# Antibody replacements at a helical site on a Legionella DUF4286 protein

An arginine, set about one helical turn from an aspartate, marks the site studied here on the target, a DUF4286 domain-containing protein from Legionella. The binder is an antibody Fv made of VH and VL chains. All structures and outcomes described here are computed rather than measured.

Target sequence: MVVYEVNLSIDNEIYRDYKDWLDEHILEMLKFPGFLNATVMHQSIDGDSSDNQKHLTVQYQLESAEDLQNYFEEHAPKMRGDGMNRFKGRFTATRRTFEVEAVITAVNEYVNRV

Starting design: VH: DVQLQESGPSLVKPSQTLSLTCSVTGDSYFFSDWSWIRKFPGNRLEYMGYVFYDESTYYNPSLKSRISITRDTSKNQYYLDLNSVTTEDTATYYCANYSLSYWGQGTLVTVSA VL: DIVLTQSPATLSVTPGNSVSLSCRASQSVRMFFHWYQQKSHESPRLLIKYTSMLQSGIPSRFSGSGSGTDFTLSINSVETEDFGMYFCQQDLLPSYTFGGGTKLEIK

A model of the two together, with the target as the first chain:
Amino acid sequence: MVVYEVNLSIDNEIYRDYKDWLDEHILEMLKFPGFLNATVMHQSIDGDSSDNQKHLTVQYQLESAEDLQNYFEEHAPKMRGDGMNRFKGRFTATRRTFEVEAVITAVNEYVNRV
Amino acid sequence: DVQLQESGPSLVKPSQTLSLTCSVTGDSYFFSDWSWIRKFPGNRLEYMGYVFYDESTYYNPSLKSRISITRDTSKNQYYLDLNSVTTEDTATYYCANYSLSYWGQGTLVTVSA
Amino acid sequence: DIVLTQSPATLSVTPGNSVSLSCRASQSVRMFFHWYQQKSHESPRLLIKYTSMLQSGIPSRFSGSGSGTDFTLSINSVETEDFGMYFCQQDLLPSYTFGGGTKLEIK
Repeated sequence: MVVYEVNLSIDNEIYRDYKDWLDEHILEMLKFPGFLNATVMHQSIDGDSSDNQKHLTVQYQLESAEDLQNYFEEHAPKMRGDGMNRFKGRFTATRRTFEVEAVITAVNEYVNRV
Repeated sequence: DVQLQESGPSLVKPSQTLSLTCSVTGDSYFFSDWSWIRKFPGNRLEYMGYVFYDESTYYNPSLKSRISITRDTSKNQYYLDLNSVTTEDTATYYCANYSLSYWGQGTLVTVSA
Repeated sequence: DIVLTQSPATLSVTPGNSVSLSCRASQSVRMFFHWYQQKSHESPRLLIKYTSMLQSGIPSRFSGSGSGTDFTLSINSVETEDFGMYFCQQDLLPSYTFGGGTKLEIK
């Protein structure tokens, strides 16, 4: 299991429009083989809040490194190009990949409250 | 707000090429990628294909040898060409965005001798 | 192609009653499943995106549920403006497909 992480810095002026596009873009990403889910996080602590930007992180969980490599080879240029075509120069993205070593959970602490 | 309007002939003879234009106005976020859909008599919907911002296309395999979807970004227009039509191509034709959340009014095209 | 089978073909209901429309996919479409309404002389209108995501401007009496291969559109307390055709659609694969439709009509 692997994680593909995209860290976004987005100009405030276009943030609403970018987020609307991003929500659909994430769902299109999840159609590719091996993509299991996406976690979307906004940065809660911003050391440079005067930069006039919003900061988001999207983490995609995938079944395998092979699935992620296939995405990079077959689809990534088009998917990255879509954002660049729409929002040229108004956002930046940095990317990391992780192999998941362990998922540690608190057993029997989840309760469905009604 | 996005608005789509189909235009073209309402009557086409068999063996001719059906040519339609979709004109798009409004919010630019959804103008990169466009679809064509048709609705046959009897309420059956068929997805025909799309064109992306980079001019790459997808065509329904049932139409692959007959269909062409193109774009003119400077005019904000998208085009459908369907070659060698028969009476079975009689339908209402819609343009829509890629995710099918915005649709044109539709235009009825009748193919008859 | 992924075949979507809608049932029933026609559903007669008295306004104020609740209904459910069914759509089954020939293989899993995960959550990439959507519902449209089409009234006479109108274009299709997106109601529900991604199985259960109610679209802006759509009354809260509409809801969607299901997963994988079995999906349901529910309308609580049907109003006279709700009568018309309803279509399901999948977009997991680029070969998007639609169901055959359910006609909702006054009883």

Numbering is sequential along each chain. Antibody residues carry the prefix VH or VL, and unprefixed residues belong to the target.

The arginine is R86, which initially forms a salt bridge with VH D33 and a backbone hydrogen bond with VH Y29. CDR-H2 covers nearby K78, G81, D82 and N85. On a second helical stretch, VL K49 pairs with E24, VH Y98 meets E28, VL D91 pairs with K31, and VL F32 and VL Y50 lie against L27. Each mutant is built on and compared with the reference, the best design up to that point.

## The VH loops around R86

VH F30->S ranks higher than the starting design and becomes the reference. Both side chains only graze R86, and the one new contact, VH D27 near D17, brings like charges together. The contacts do not explain the gain.

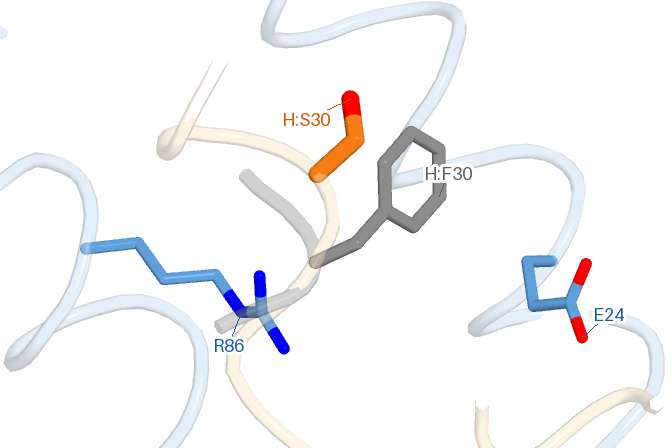
VH F30->S with target E24 and R86, showing the old side chain in gray, the new one in orange and target residues in blue. Throughout, dashed lines are the polar contacts of just the one model drawn; some don't hold up in repeat predictions, and the text doesn't count them.

VH F31->L + VH Y53->F + VH S99->H is predicted to bind more tightly, and all three replacements are carried forward. VH L31 rests against R86 and makes a backbone hydrogen bond to it, where phenylalanine hardly reached. Lacking a hydroxyl, VH F53 gives up hydrogen bonds to the backbone of K78 and D82 and lies against N85 and R86. VH H99 trades serine's hydrogen bond to E24 for packing on E24 and E28. The VH D27 approach to D17 disappears, as does VH Y29 packing on F87. Closer packing may help, but no single replacement can be credited.

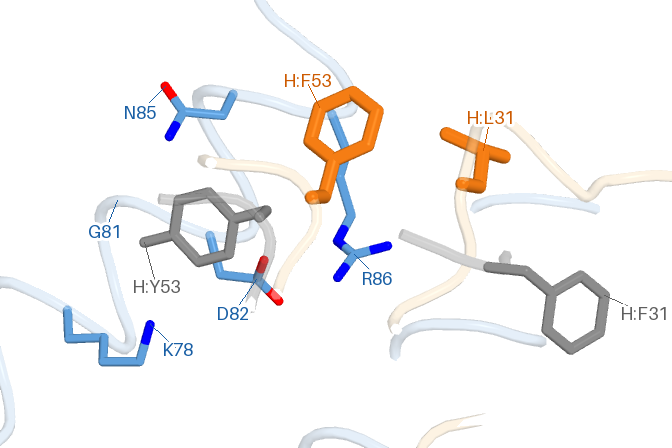
VH Y53->F + VH F31->L with target K78, G81, D82, N85 and R86.

## CDR-H3 and VL along E24 to K31

With VH Y98->L + VL L92->D, computed binding goes down, and the reference stands. The tyrosine had packed on and hydrogen-bonded to E28, and the VL leucine had packed on K31. Neither new residue holds a steady contact, even though aspartate might seem a natural partner for lysine. The pose shifts, and both VH L31 and VH F53 lose interactions with R86. Packing gained by VH F53 and VL Y50 apparently does not compensate.

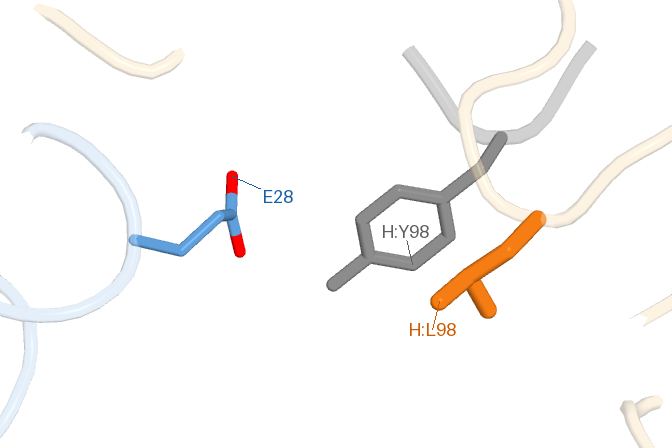
VH Y98->L with target E28.

VH L31->F + VL Y50->I + VL D91->K ranks far lower and is discarded. No reliable pose is predicted, so only the old contacts are known: VH L31 on R86, VL Y50 on L27, and the salt bridge and backbone hydrogen bond from VL D91 to K31. Lysine would relieve the like-charge approach to E28 but put a positive charge beside K31. That reversal is a plausible cause, though loss of the tyrosine ring could also contribute.

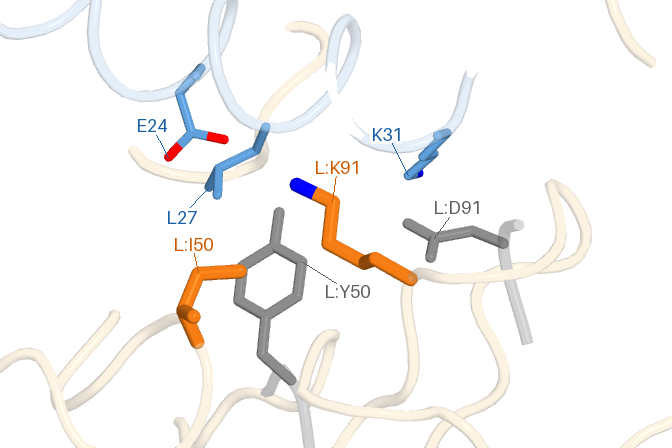
VL D91->K + VL Y50->I with target E24, L27 and K31.

## CDR-H1 and CDR-H2 along K78 to F87

VH D54->Y + VH S56->D leaves computed binding about level and is not kept. The salt bridge from VH D54 to K78 and the hydrogen bond from VH S56 to K78 both go, along with VH F52 packing on that lysine. The new tyrosine hydrogen-bonds to D82 and lies against D82 and N85, while the new aspartate finds no stable partner. Gains and losses may simply offset each other.

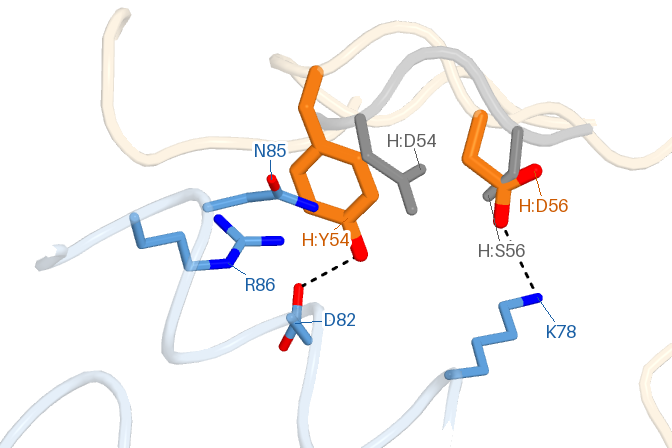
VH D54->Y + VH S56->D with target K78, D82, N85 and R86.

VH D33->N + VH F52->W ranks higher and becomes the new reference. Asparagine surrenders the salt bridge to R86 and hydrogen-bonds to D82, something its amide can do without charge repulsion. Tryptophan extends the packing from K78 to M79 and D82. Elsewhere, VH Y29 settles on D17 and F87 and VH S32 hydrogen-bonds to N85, while VH L31 and VH F53 loosen their hold on R86. A broader ring and a neutral donor seem to suit this surface, though their effects are not separated.

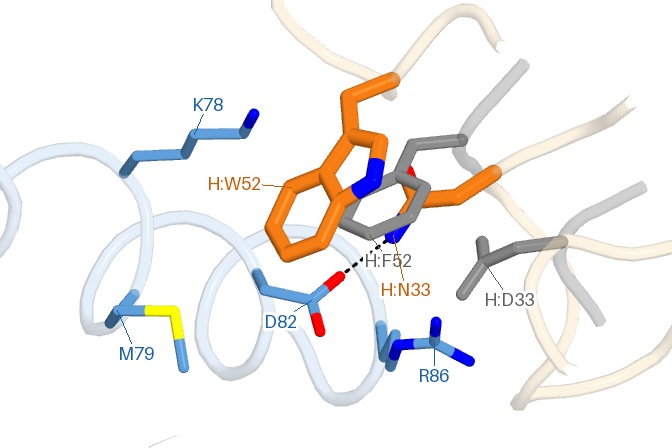
VH F52->W + VH D33->N with target K78, M79, D82 and R86.

Predicted binding is essentially unchanged for VH S30->Y + VH L31->Y, so the reference stays. VH Y30 retains serine's backbone hydrogen bond to R86 and adds packing on D17. VH Y31, like the leucine, only brushes R86. These positions evidently have room for rings but gain little from them.

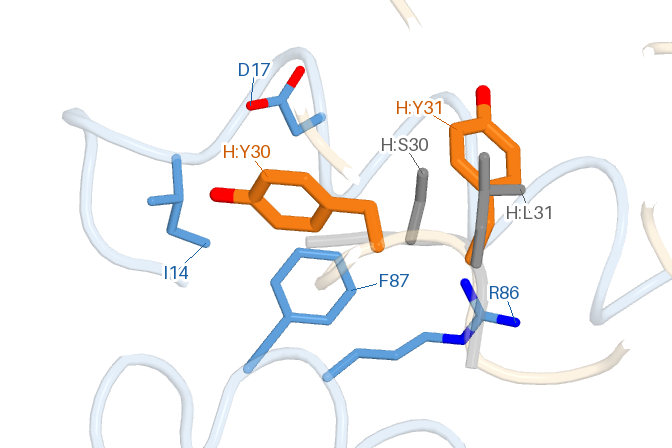
VH S30->Y + VH L31->Y with target I14, D17, R86 and F87.

Computed binding goes down sharply for VH Y29->W + VH W52->I + VH Y98->F, which is dropped. Its placement is too uncertain to assign contacts. In the reference, VH Y29 lies on I14, D17 and F87, VH W52 spans K78, M79 and D82, and VH Y98 engages E28. A short, branched isoleucine is unlikely to cover the same surface as tryptophan, but the other replacements may share responsibility.

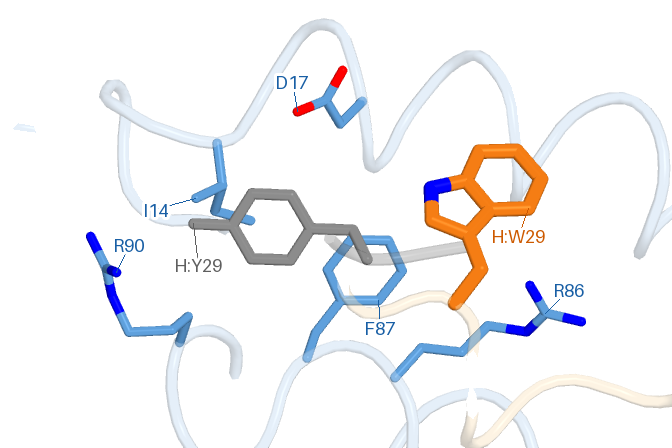
VH Y29->W, laid onto the reference pose, with target I14, D17, R86, F87 and R90.

VH Y29->V + VH F53->Y + VL F33->L ranks about level with the reference and is not adopted. Valine loses the tyrosine's packing on I14, D17 and F87. VH Y53 keeps the packing on G81, D82 and N85 and restores hydrogen bonds to the backbone of K78 and D82. Neither residue at VL 33 makes a steady contact. VH D27 gains a salt bridge to R86, and a backbone hydrogen bond from VH S30 to N85 replaces the bond from VH S32. The VH Y29 ring thus appears dispensable when other contacts form.

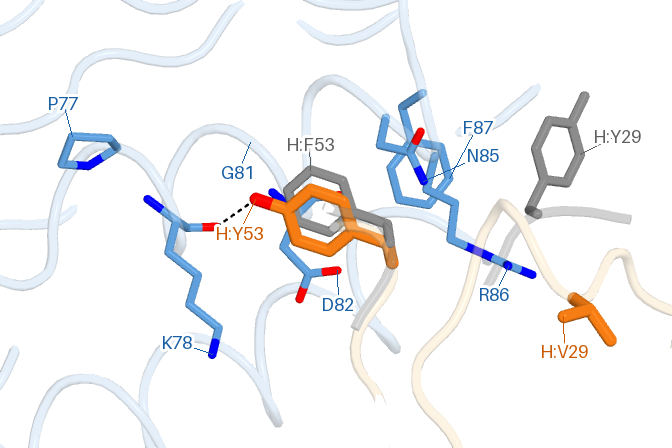
VH F53->Y + VH Y29->V with target K78, G81, D82, N85, R86 and F87.

## CDR-L1 and CDR-L2 around L27

VL R30->D + VL F32->W + VL Y50->R is predicted to bind far more weakly and is set aside. It yields no dependable model of the complex. In the reference, VL R30 hydrogen-bonds to the backbone of L30, VL F32 lies on L27 and K31, and VL Y50 covers E24 and L27 and hydrogen-bonds to E24. Aspartate cannot stand in for arginine as a donor, and both rings over L27 change at once, so several causes are possible.

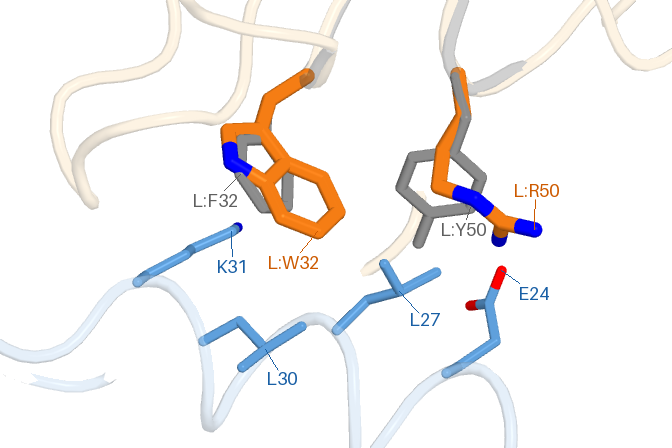
VL F32->W + VL Y50->R, laid onto the reference pose, with target E24, L27, L30 and K31.

For VH F53->Q + VL K49->N + VL Y50->R, computed binding goes down by a large margin, and the reference holds. Glutamine leaves G81, D82 and N85 to pack on and hydrogen-bond to R86. The framework residue VL 49 loses its salt bridge to E24, and VL R50 touches L27 without pairing with E24, despite its charge. The VH bonds to D82 and N85 and the packing on M79 also go. Weakening both helical stretches probably outweighs the new VL packing on L30 and K31.

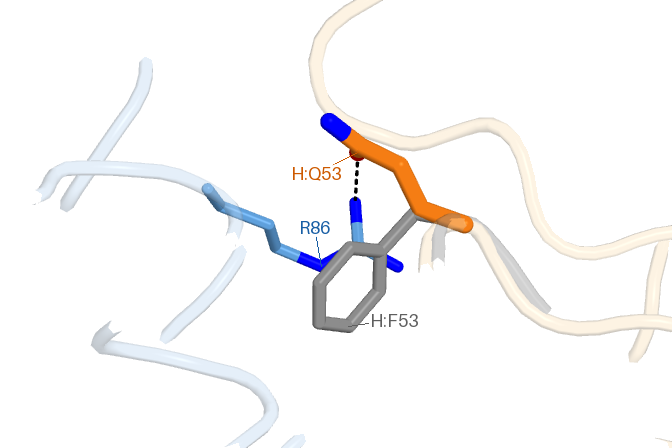
VH F53->Q with target R86, the reference binder being laid onto the mutant's pose.

## CDR-H1, CDR-L1 and neighboring loops

VH L31->D + VH Y98->F makes no clear difference to the ranking and is not retained. Aspartate lies closer against R86 than leucine does but forms no salt bridge. Phenylalanine loses the hydrogen bond to E28 and keeps the packing. Taken with the earlier leucine at VH 98, this suggests that the ring matters more than its hydroxyl.

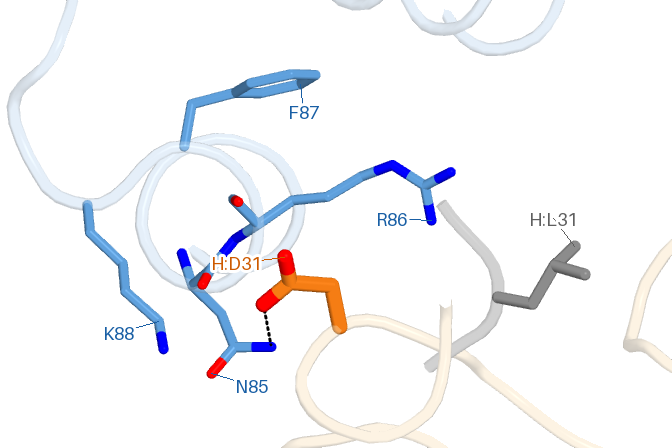
VH L31->D with target N85, R86, F87 and K88, the reference binder being laid onto the mutant's pose.

VH Y29->T + VH L31->V + VL R30->I ranks far below the reference, which remains in place. The prediction settles on no trustworthy pose. The replacements remove the ring over I14, D17 and F87, alter a marginal R86 contact, and take away the arginine that bonds to the L30 backbone. Because other mutants tolerate a small residue at VH 29 and varied residues at VH 31, VL R30->I is the likeliest cause, though it is not tested alone.

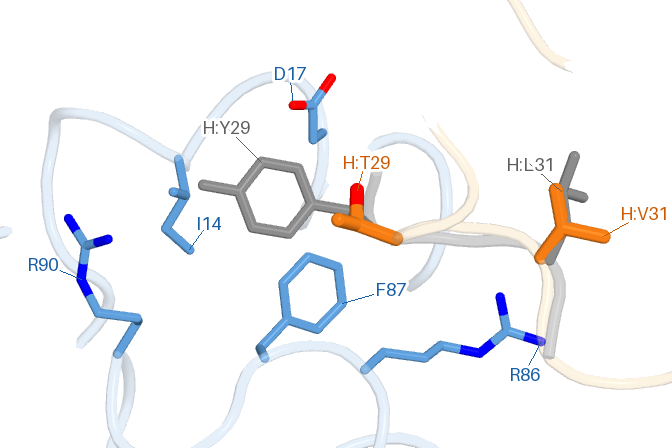
VH Y29->T + VH L31->V, laid onto the reference pose, with target I14, D17, R86, F87 and R90.

VL F33->L on its own is predicted to bind about as tightly as the reference and is not carried forward. Neither side chain has a lasting target contact, consistent with a position outside the interface.

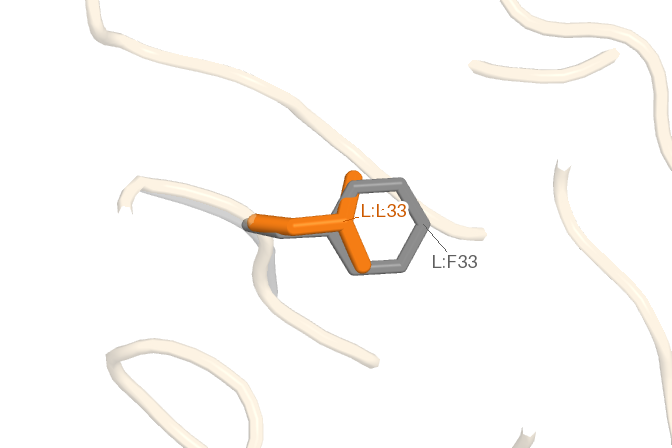
VL F33->L, with no target residue close enough to be drawn.

VH S32->D + VH W52->Y + VL R30->N is predicted to bind much more weakly, leaving the reference as it is. Aspartate loses serine's hydrogen bond to N85 and only skims R86. Tyrosine covers K78 but not M79 or D82, and asparagine, shorter than arginine, loses the bond to the L30 backbone. The pose shifts, and VH Y29 leaves D17 and F87. The losses may add up across both chains.

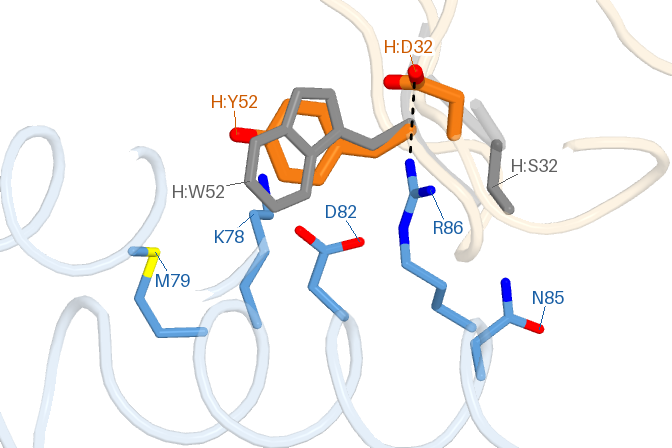
VH W52->Y + VH S32->D with target K78, M79, D82, N85 and R86.

Computed binding goes down steeply with VH S32->R + VL F32->Y + VL D91->E, and the mutant is not kept. No credible pose is available to show new contacts. Arginine puts bulk and positive charge near R86, where serine bonded to N85. The VL replacements add a hydroxyl to the ring over L27 and K31 and lengthen the acid that pairs with K31, close to E28. Any of these could disturb the fit.

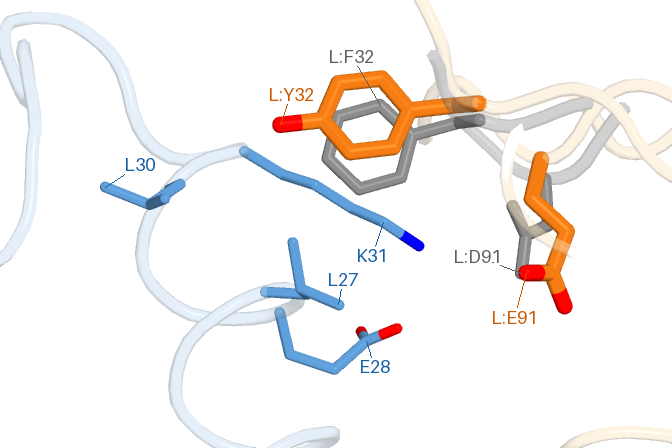
VL F32->Y + VL D91->E, laid onto the reference pose, with target L27, E28, L30 and K31.

## The complete interface

The best design overall carries VH F30->S + VH F31->L + VH D33->N + VH F52->W + VH Y53->F + VH S99->H, with VL unchanged. It ranks far higher than the starting design, and its interface is predicted with confidence.

Final design: VH: DVQLQESGPSLVKPSQTLSLTCSVTGDSYSLSNWSWIRKFPGNRLEYMGYVWFDESTYYNPSLKSRISITRDTSKNQYYLDLNSVTTEDTATYYCANYHLSYWGQGTLVTVSA VL: DIVLTQSPATLSVTPGNSVSLSCRASQSVRMFFHWYQQKSHESPRLLIKYTSMLQSGIPSRFSGSGSGTDFTLSINSVETEDFGMYFCQQDLLPSYTFGGGTKLEIK

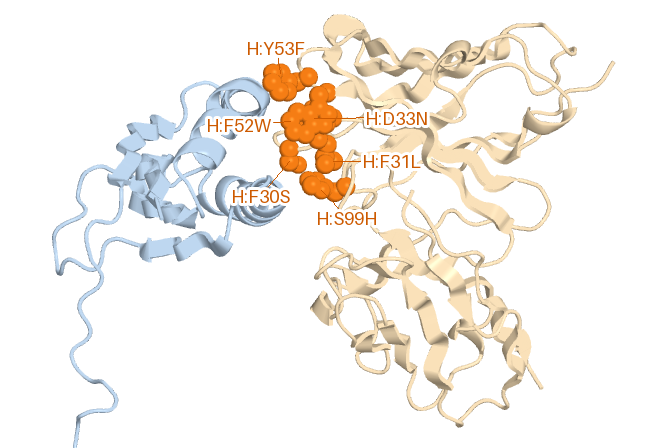
The whole final complex, with the target in pale blue, the binder in pale orange and side chains that differ from the start as orange spheres.

## What the target asks of a binder

Along K78 to R86, the predictions favor aromatic packing with small, neutral hydrogen-bonding partners. Tryptophan at VH 52 covers K78, M79 and D82, and phenylalanine or tyrosine at VH 53 covers G81, D82 and N85. Asparagine at VH 33 meets D82, and serine at VH 32 meets N85. A salt bridge to R86 is not required, and VH 30 and VH 31 accept varied side chains.

Along E24 to K31, they favor a ring at VH 98 against E28, histidine at VH 99, and the original VL residues. VL F32 and VL Y50 cover L27, VL K49 and VL D91 complement E24 and K31, and VL R30 reaches the L30 backbone.

The predictions argue against replacing these VL residues, shrinking VH W52, removing the rings at VH 53 or VH 98, or placing a charge at VH 32. Each of these changes appears only in combination with others, so the case against any one of them is an inference.